Researcher: The target is a CpXC domain-containing protein from Bacteroidia, possibly just one domain of it: MRKLLCPQCKVPTLYVKNAQGERRSVYVTDDYRVVPRNEGESLEGFDLDTVYCMGCSWSGSPRRLVLR

The starting binder is an antibody Fv: VH: QVQLVQSGAEVKKPGASVKVSCKASGYTFTDYYYHWVRQAPGQGLEWMGTIAAEIDKTNYAQKFQGRVSMTRDTSTSTVYMELSSLRYEDTAVYYCARDIEDDDDDYPVYNFGALRYWGQGTLVTVSS VL: QSVLTQPASVSGSPGQSITISCTGTSSDVADMDYVSWYQQHPGKAPKLMIYEVSKRPSGVSSRFSGSKSGNTASLTISGLQAEDEADYYCFSLLGDGVLVFGGGTKLTVL

Structure prediction before any mutation:
């Protein structure tokens, strides 16, 4: 299973936000599935249609992430 | 085997610049980010910045903005850190480091911020 | 001061378990999802002991484990041995490609 990368800086370290602005670290698989980075964490209440890069200021749809 | 070999110790005067090299071997150089970390005598570790070898992208700690430049030469598999306008407090051991590879994929995918492999360190002494 | 706070020192006796804490002091560090831990003996480069909170790289003893709760990450060393006496640093990704070390913790084995 391959992790998709930020199109700007090519890091796999991403997060999503909820309505309160809380961050949840994720990775995205090459089938565009958003997965919690820490096992057992929930993505309930988080907006999975926008992911944010930890390595730069990029954000966007998971579908805009790139393979290596 | 992964190796990071740094250039030798340097003595510099205040106001000068220093450029430390870190030569990588044993893997595909461009697949990773490289970090620079320093440690003043008797002090803790201090992250200075990182460079993505593939795309020549840098991120610097705010403290070093304007004084640090990180570069790479893909033909020699070498990363560089240059620190300018040196002060006495810049006396430190300077380390280069590379992120750990991800074990879950067929391709190397670094884990940003997990510094698995370290150079031997380069002592830079700033003295008049 | 660092945005990651560690105790200056901890101590334990051989065979005991000890825990070193690393607490984020800003909202960006409060989730602590990218914490790694480094052991450093005098005169040596740091050694990665734990990454991504709880993962152990190959060659690191299972006596070392990591966890987090809220804004605090913890490194636990079980079956404490004399060679565990070292400095320990936490390290975290803050965002926008910025990383930071904690101030370090000196572990003494008595």
């Amino acid at each position: 299973m391959r992790k998709l990368l930020c199109p700007q800086c090519k890091v796999p370290t991403l997060y999503v936000k909820n309505a309160q602005g809380e961050r949840r670290s994720v990775y995205v698989t090459d089938d565009y599935r958003v997965v919690p980075r820490n096992e057992g964490e929930s993505l309930e209440g988080f907006d999975l249609d926008t992911v944010y890069c930890m390595g730069c200021s990029w954000s966007g749809s998971p579908r805009r992430l790139v393979l290596r | 085997q992964v190796q990071l070999v740094q250039s030798g110790a340097e003595v510099k005067k205040p106001g000068a610049s220093v450029k430390v090299s870190c030569k990588a071997s044993g893997y595909t150089f461009t697949d990773y980010y490289y970090h620079w970390v320093r440690q003043a005598p008797g002090q803790g570790l201090e992250w200075m910045g990182t460079i993505a070898a593939e795309i020549d992208k840098t991120n610097y700690a705010q403290k070093f903005q304007g004084r640090v430049s990180m570069t790479r030469d893909t033909s020699t598999s070498t990363v560089y850190m240059e620190l300018s306008s040196l002060r006495y407090e810049d006396t430190a051991v300077y380390y280069c480091a590379r992120d750990i590879e991800d074990d879950d994929d067929d391709y190397p995918v670094y884990n940003f911020g997990a510094l698995r492999y370290w150079g031997q360190g380069t002592l830079v002494t700033v003295s008049s | 001061q660092s945005v990651l706070t560690q105790p200056a020192s901890v101590s334990g006796s051989p065979g005991q378990s000890i825990t070193i804490s690393c607490t984020g002091t800003s909202s960006d560090v409060a989730d602590m999802d990218y914490v790694s831990w480094y052991q450093q003996h005098p005169g040596k480069a740091p050694k990665l002991m734990i990454y991504e909170v709880s993962k152990r790289p190959s060659g690191v003893s299972s006596r070392f484990s990591g966890s987090k709760s809220g804004n605090t990450a913890s490194l636990t060393i079980s079956g404490l041995q004399a060679e565990d006496e070292a400095d320990y640093y936490c390290f975290s990704l803050l965002g926008d490609g910025v990383l930071v070390f904690g101030g370090g913790t000196k572990l003494t084995v008595l």

Where does it sit?

Modeller: The heavy chain meets R2, K3, the C9–P12 loop and R68. The light chain covers T13, the R23–S25 strand, R37, N38, E41, M54 and G55. Binder residues carry H: or L:, target residues have no prefix, and numbering is sequential along each chain. All structures and binding outcomes here are computed, with nothing measured experimentally.

Researcher: Take H:Y107D+H:N111D+L:D96W+L:G97R. In CDR-H3, H:Y107 packs against R2 and H:N111 grazes R37. In CDR-L3, L:D96 and L:G97 make backbone hydrogen bonds to M54, and L:G97 also to G55.

Modeller: This mutant is predicted to diminish binding sharply. It has no reliable placement on the target. Bulky side chains may disrupt the backbone pairing, but no substitution can be singled out.

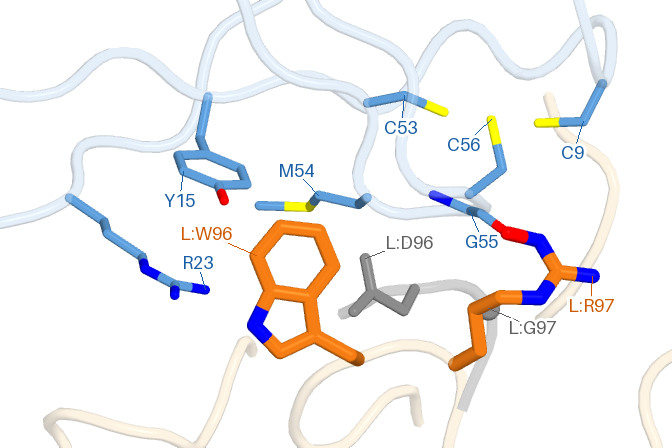
L:D96W+L:G97R near M54 and G55, with old side chains gray, new ones orange and target residues blue. In every panel, a dashed line is a polar contact in that particular model; some don't hold up in repeat predictions, and the text doesn't count them.

Researcher: What about H:D102E+L:D33K? H:D102 salt-bridges K3, while L:D33, in CDR-L1, hydrogen-bonds to S25 and N38 near the like-charged E41.

Modeller: It is far less likely to bind, by the model. The pose is again too uncertain to explain why, though lysine might have seemed a natural partner for E41.

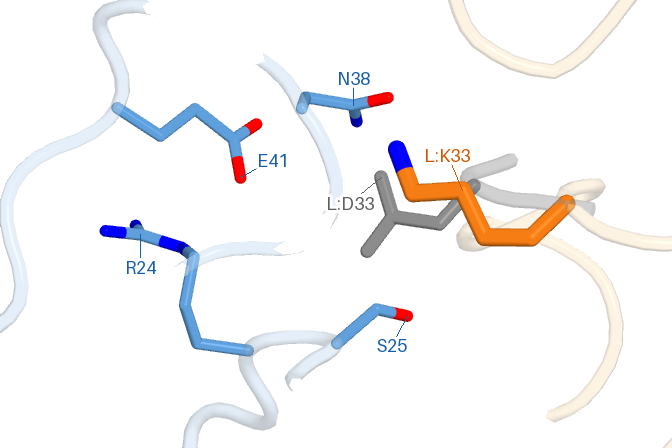
L:D33K with S25, N38 and E41.

Researcher: And L:D28E+L:A30S+L:Y34F+L:L93P? L:D28 salt-bridges R23, and L:A30 has no steady partner. L:Y34 packs against T13, S25, R37 and M54, hydrogen-bonding to L14 and S25. L:L93 touches T13 and M54.

Modeller: The combination is expected to enhance affinity and becomes the current lead. L:E28 makes a backbone hydrogen bond with R23, L:S30 stays free, and L:P93 retains M54. L:F34 keeps the ring's packing, suggesting the hydroxyl is dispensable, although credit belongs to the whole set.

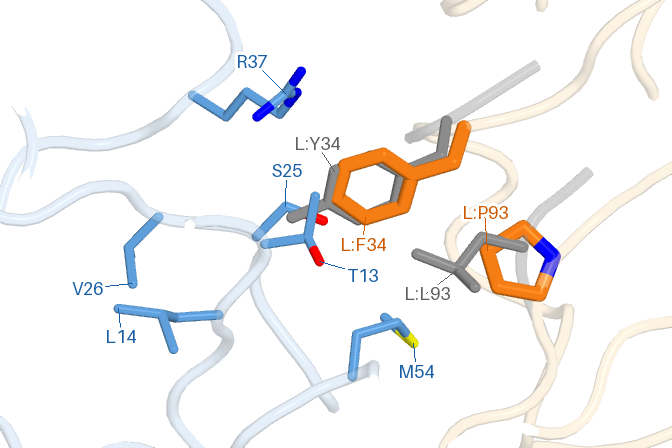
L:Y34F+L:L93P beside T13, S25, R37 and M54.

Researcher: How does H:Y33W+L:E28D fare? H:Y33, in CDR-H1, hydrogen-bonds to the C9 backbone and rests on V11; L:E28 has that R23 bond.

Modeller: Predicted binding is about the same, so the current lead stays. H:W33 packs on C9, perhaps offsetting the lost hydrogen bond, and L:D28 keeps the backbone bond to R23.

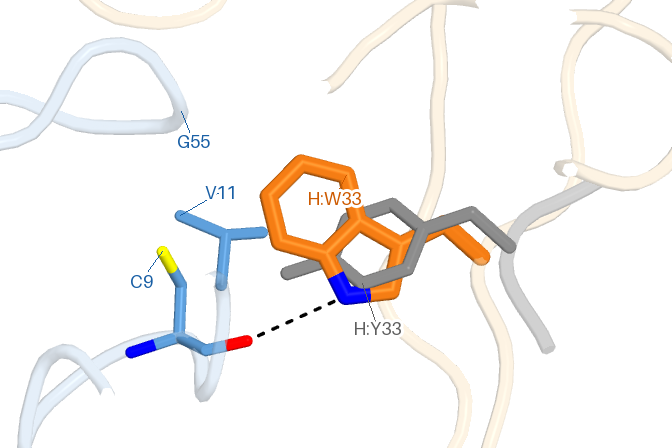
H:Y33W with C9, V11 and G55.

Researcher: H:V109 lies against P12. What does H:V109I do?

Modeller: Expected affinity hardly moves, and it is not kept. Isoleucine touches R68 instead, and the H:D102–K3 salt bridge disappears, so the extra carbon seems only to rearrange contacts.

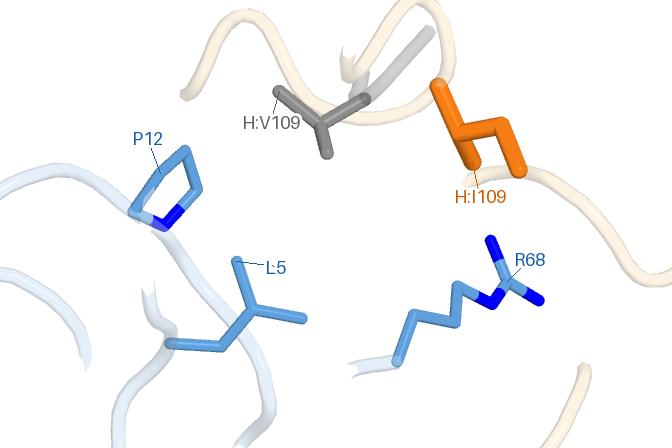
H:V109I near L5, P12 and R68.

Researcher: And H:Y107T, replacing a ring that now packs on R2 and R68?

Modeller: It is an equally good predicted binder, leaving the current lead in place. Threonine packs on K3 and hydrogen-bonds to its backbone, so a ring appears optional here.

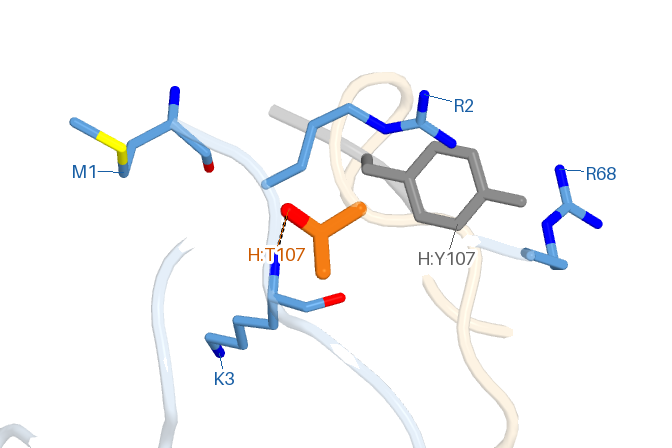
H:Y107T with R2, K3 and R68.

Researcher: Consider H:E54S+H:Y107E+H:Y110Q+L:P93R. H:E54, in CDR-H2, salt-bridges R68, and H:Y107 touches R2 and R68. H:Y110 bonds to the K10 backbone and packs on V11 and R68. L:P93 contacts M54.

Modeller: Together they are expected to reduce affinity greatly. The new heavy-chain residues make fleeting contact at most. L:R93 hydrogen-bonds to T13 and keeps M54, but L:D96 loses its M54 backbone bond. The combined losses probably outweigh the gain.

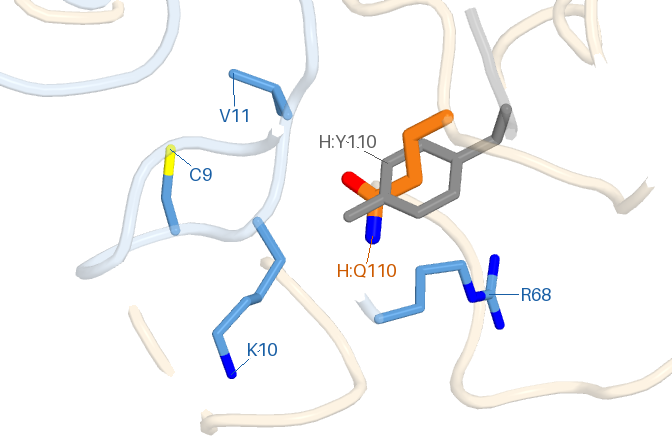
H:Y110Q beside K10, V11 and R68.

Researcher: What of H:Y107Q+L:D33R, starting from H:Y107 on R2 and R68, and L:D33 bonded to S25 and N38?

Modeller: That gives a poorer predicted binder. H:Q107 only brushes the N-terminus. L:R33 hydrogen-bonds to N38 and the R37 backbone, but L:E28 and L:D31 lose bonds to R23. Added positive charge may sit badly among these arginines.

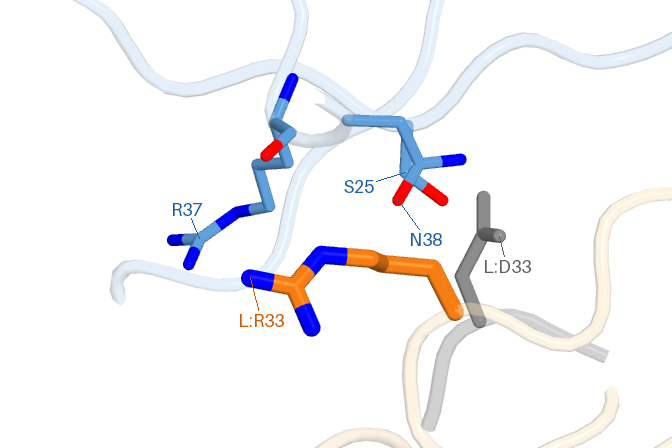
L:D33R with S25, R37 and N38.

Researcher: Now H:Y110S alone, replacing the tyrosine that touches K10, V11 and R68?

Modeller: It is predicted to boost binding and becomes the current lead. Serine itself scarcely reaches the target, but H:D102 gains packing on P12, H:D103 a backbone hydrogen bond with K3, and H:V109 contact with L5. A small residue may let CDR-H3 settle more closely.

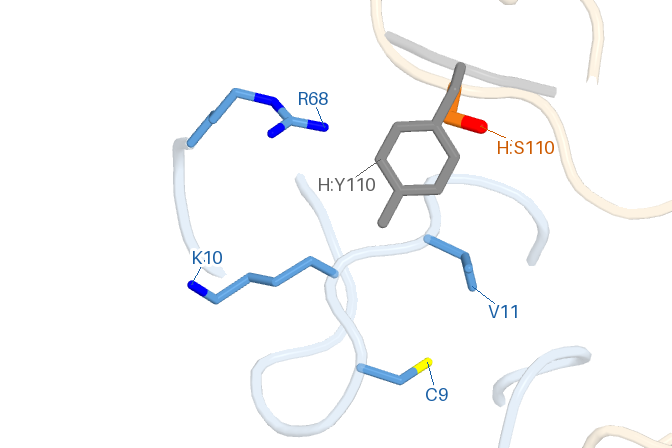
H:Y110S near K10, V11 and R68.

Researcher: How about H:V109Y+L:E28Q? H:V109 now touches L5 and P12, and L:E28 has its backbone bond with R23.

Modeller: By the model, this mutant is less likely to bind. L:Q28 keeps the bond, but H:Y109 retains only L5, and the new H:D102 and H:D103 contacts vanish. The ring may crowd the loop, though the lost light-chain charge could also matter.

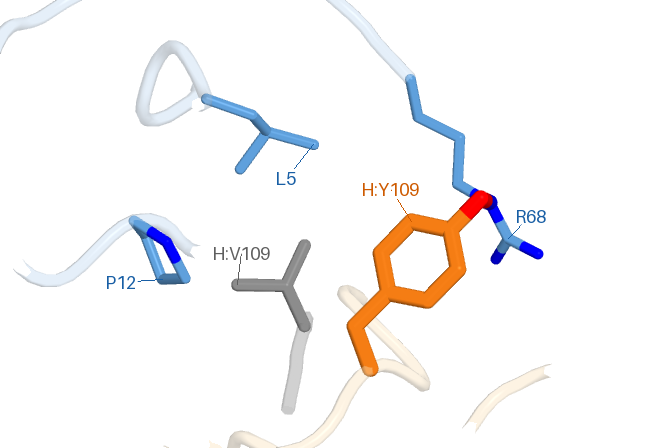
H:V109Y with L5, P12 and R68.

Researcher: And H:D102P+H:V109I? H:D102 salt-bridges K3 and R37, and shares P12 with H:V109.

Modeller: The pair is expected to reduce affinity. Proline has no stable contact, and isoleucine only skims K10–P12. Since H:V109I was neutral in an earlier background, losing the salt bridges is the likelier cause.

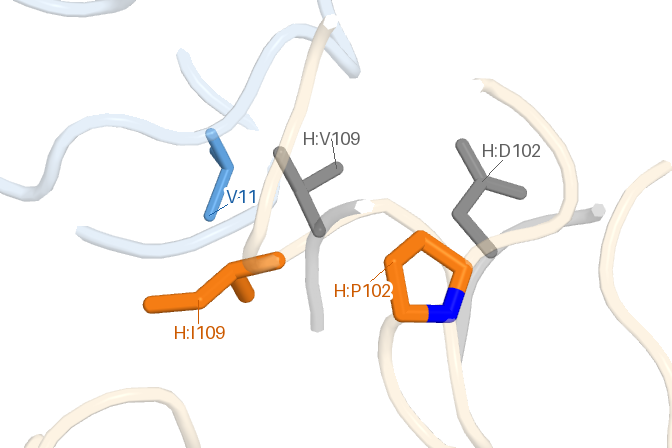
H:V109I+H:D102P near V11, with the old binder overlaid on the new pose.

Researcher: Take H:E54R+H:Y107W+L:D33N+L:L94F. H:E54 pairs with R68, H:Y107 touches R2, L:D33 bonds to S25, and L:L94 bonds to R23 through its backbone.

Modeller: Here the substitutions are predicted to diminish binding. H:W107 shifts to R68, L:N33 trades S25 for N38 and E41, and L:F94 keeps its bond. H:R54 puts like charge beside R68, a plausible but unisolated penalty.

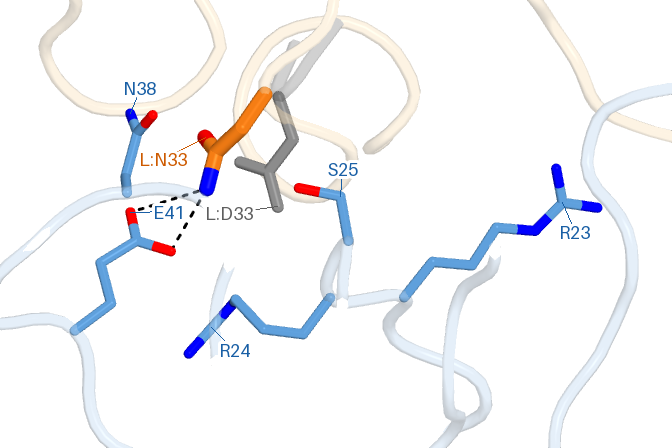
L:D33N with S25, N38 and E41.

Researcher: What about L:D31N+L:D33W? L:D31 salt-bridges R23, and L:D33 bonds to S25 near E41.

Modeller: This is a much better predicted binder, and it takes over as the current lead. L:W33 packs across Y15, R23, S25 and M54, while L:N31 touches E22 and bonds to the R23 backbone. CDR-L2 gains hydrogen bonds with R37 and N38. The broad ring plausibly covers surface that the polar alternatives do not, though the asparagine may contribute.

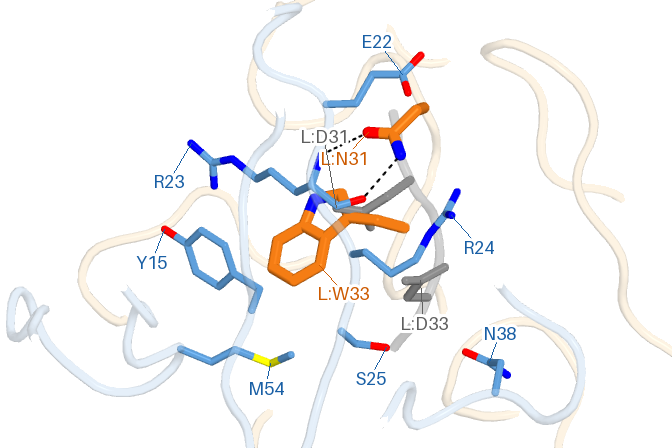
L:D33W+L:D31N with Y15, E22, R23, S25 and M54.

Researcher: And L:N31R+L:F34D+L:S54A+L:D96Y? L:N31 meets E22 and R23, L:F34 packs on S25 and M54, L:S54 grazes N38, and L:D96 touches S57.

Modeller: Affinity is expected to fall steeply. L:R31 and L:A54 lack steady partners, L:Y96 keeps S57, and CDR-L2 loses its new bonds. L:D34 bonds to S25 and salt-bridges R37 but leaves M54, so polar contacts may be a poor exchange for aromatic packing.

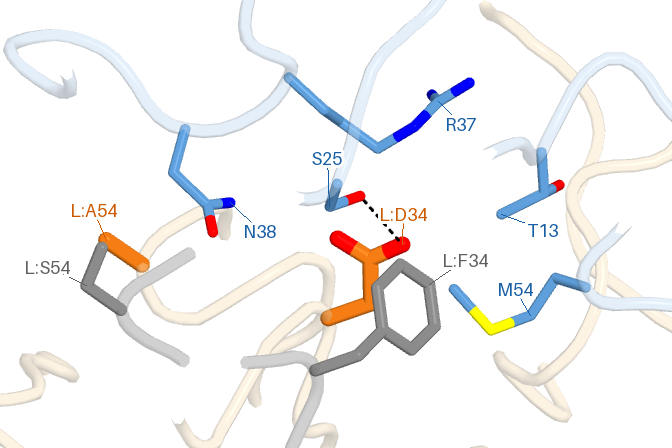
L:F34D+L:S54A near S25, R37, N38 and M54.

Researcher: What does H:D31N+H:Y33W do? H:D31 salt-bridges R68, and H:Y33 contacts C9 and V11.

Modeller: It is about as likely to bind, by the model, and is not adopted. H:N31 lets go of R68, while H:W33 packs on C9 and V11. Either the salt bridge matters little or the packing compensates.

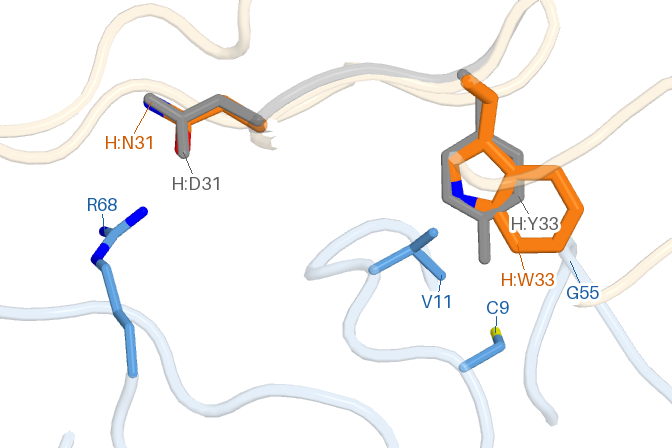
H:Y33W+H:D31N with C9, V11 and R68.

Researcher: Which design is best overall?

Modeller: The one carrying H:Y110S+L:D28E+L:A30S+L:D31N+L:D33W+L:Y34F+L:L93P, a far better predicted binder than the start, with a confidently modelled interface: VH: QVQLVQSGAEVKKPGASVKVSCKASGYTFTDYYYHWVRQAPGQGLEWMGTIAAEIDKTNYAQKFQGRVSMTRDTSTSTVYMELSSLRYEDTAVYYCARDIEDDDDDYPVSNFGALRYWGQGTLVTVSS VL: QSVLTQPASVSGSPGQSITISCTGTSSEVSNMWFVSWYQQHPGKAPKLMIYEVSKRPSGVSSRFSGSKSGNTASLTISGLQAEDEADYYCFSPLGDGVLVFGGGTKLTVL

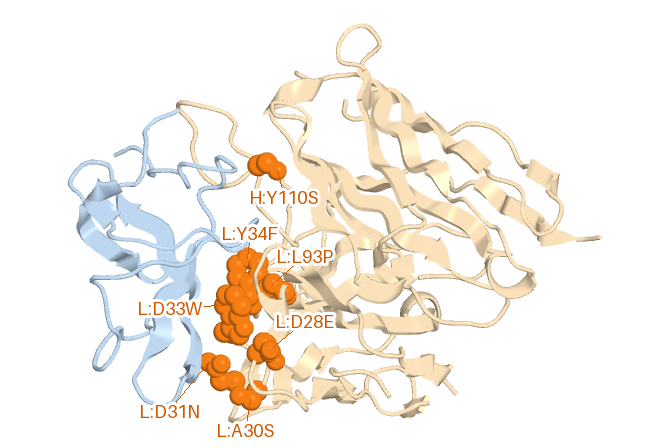
The final complex, with the target pale blue, the binder pale orange and side chains differing from the start as orange spheres.

Researcher: So what does this target want?

Modeller: The predictions favor aromatic rings at L:33 and L:34 over Y15, S25 and M54, with asparagine at L:31 beside E22 and R23. They favor aspartate at H:102 for K3 and R37, a small residue at H:110, modest bulk at H:109 and either tyrosine or tryptophan at H:33 against C9. Backbone bonds from CDR-L3 to R23 and M54 appear worth preserving. They argue against enlarging L:G97, making L:34 acidic or adding positive charge near this arginine-rich surface, although those warnings all come from combined substitutions.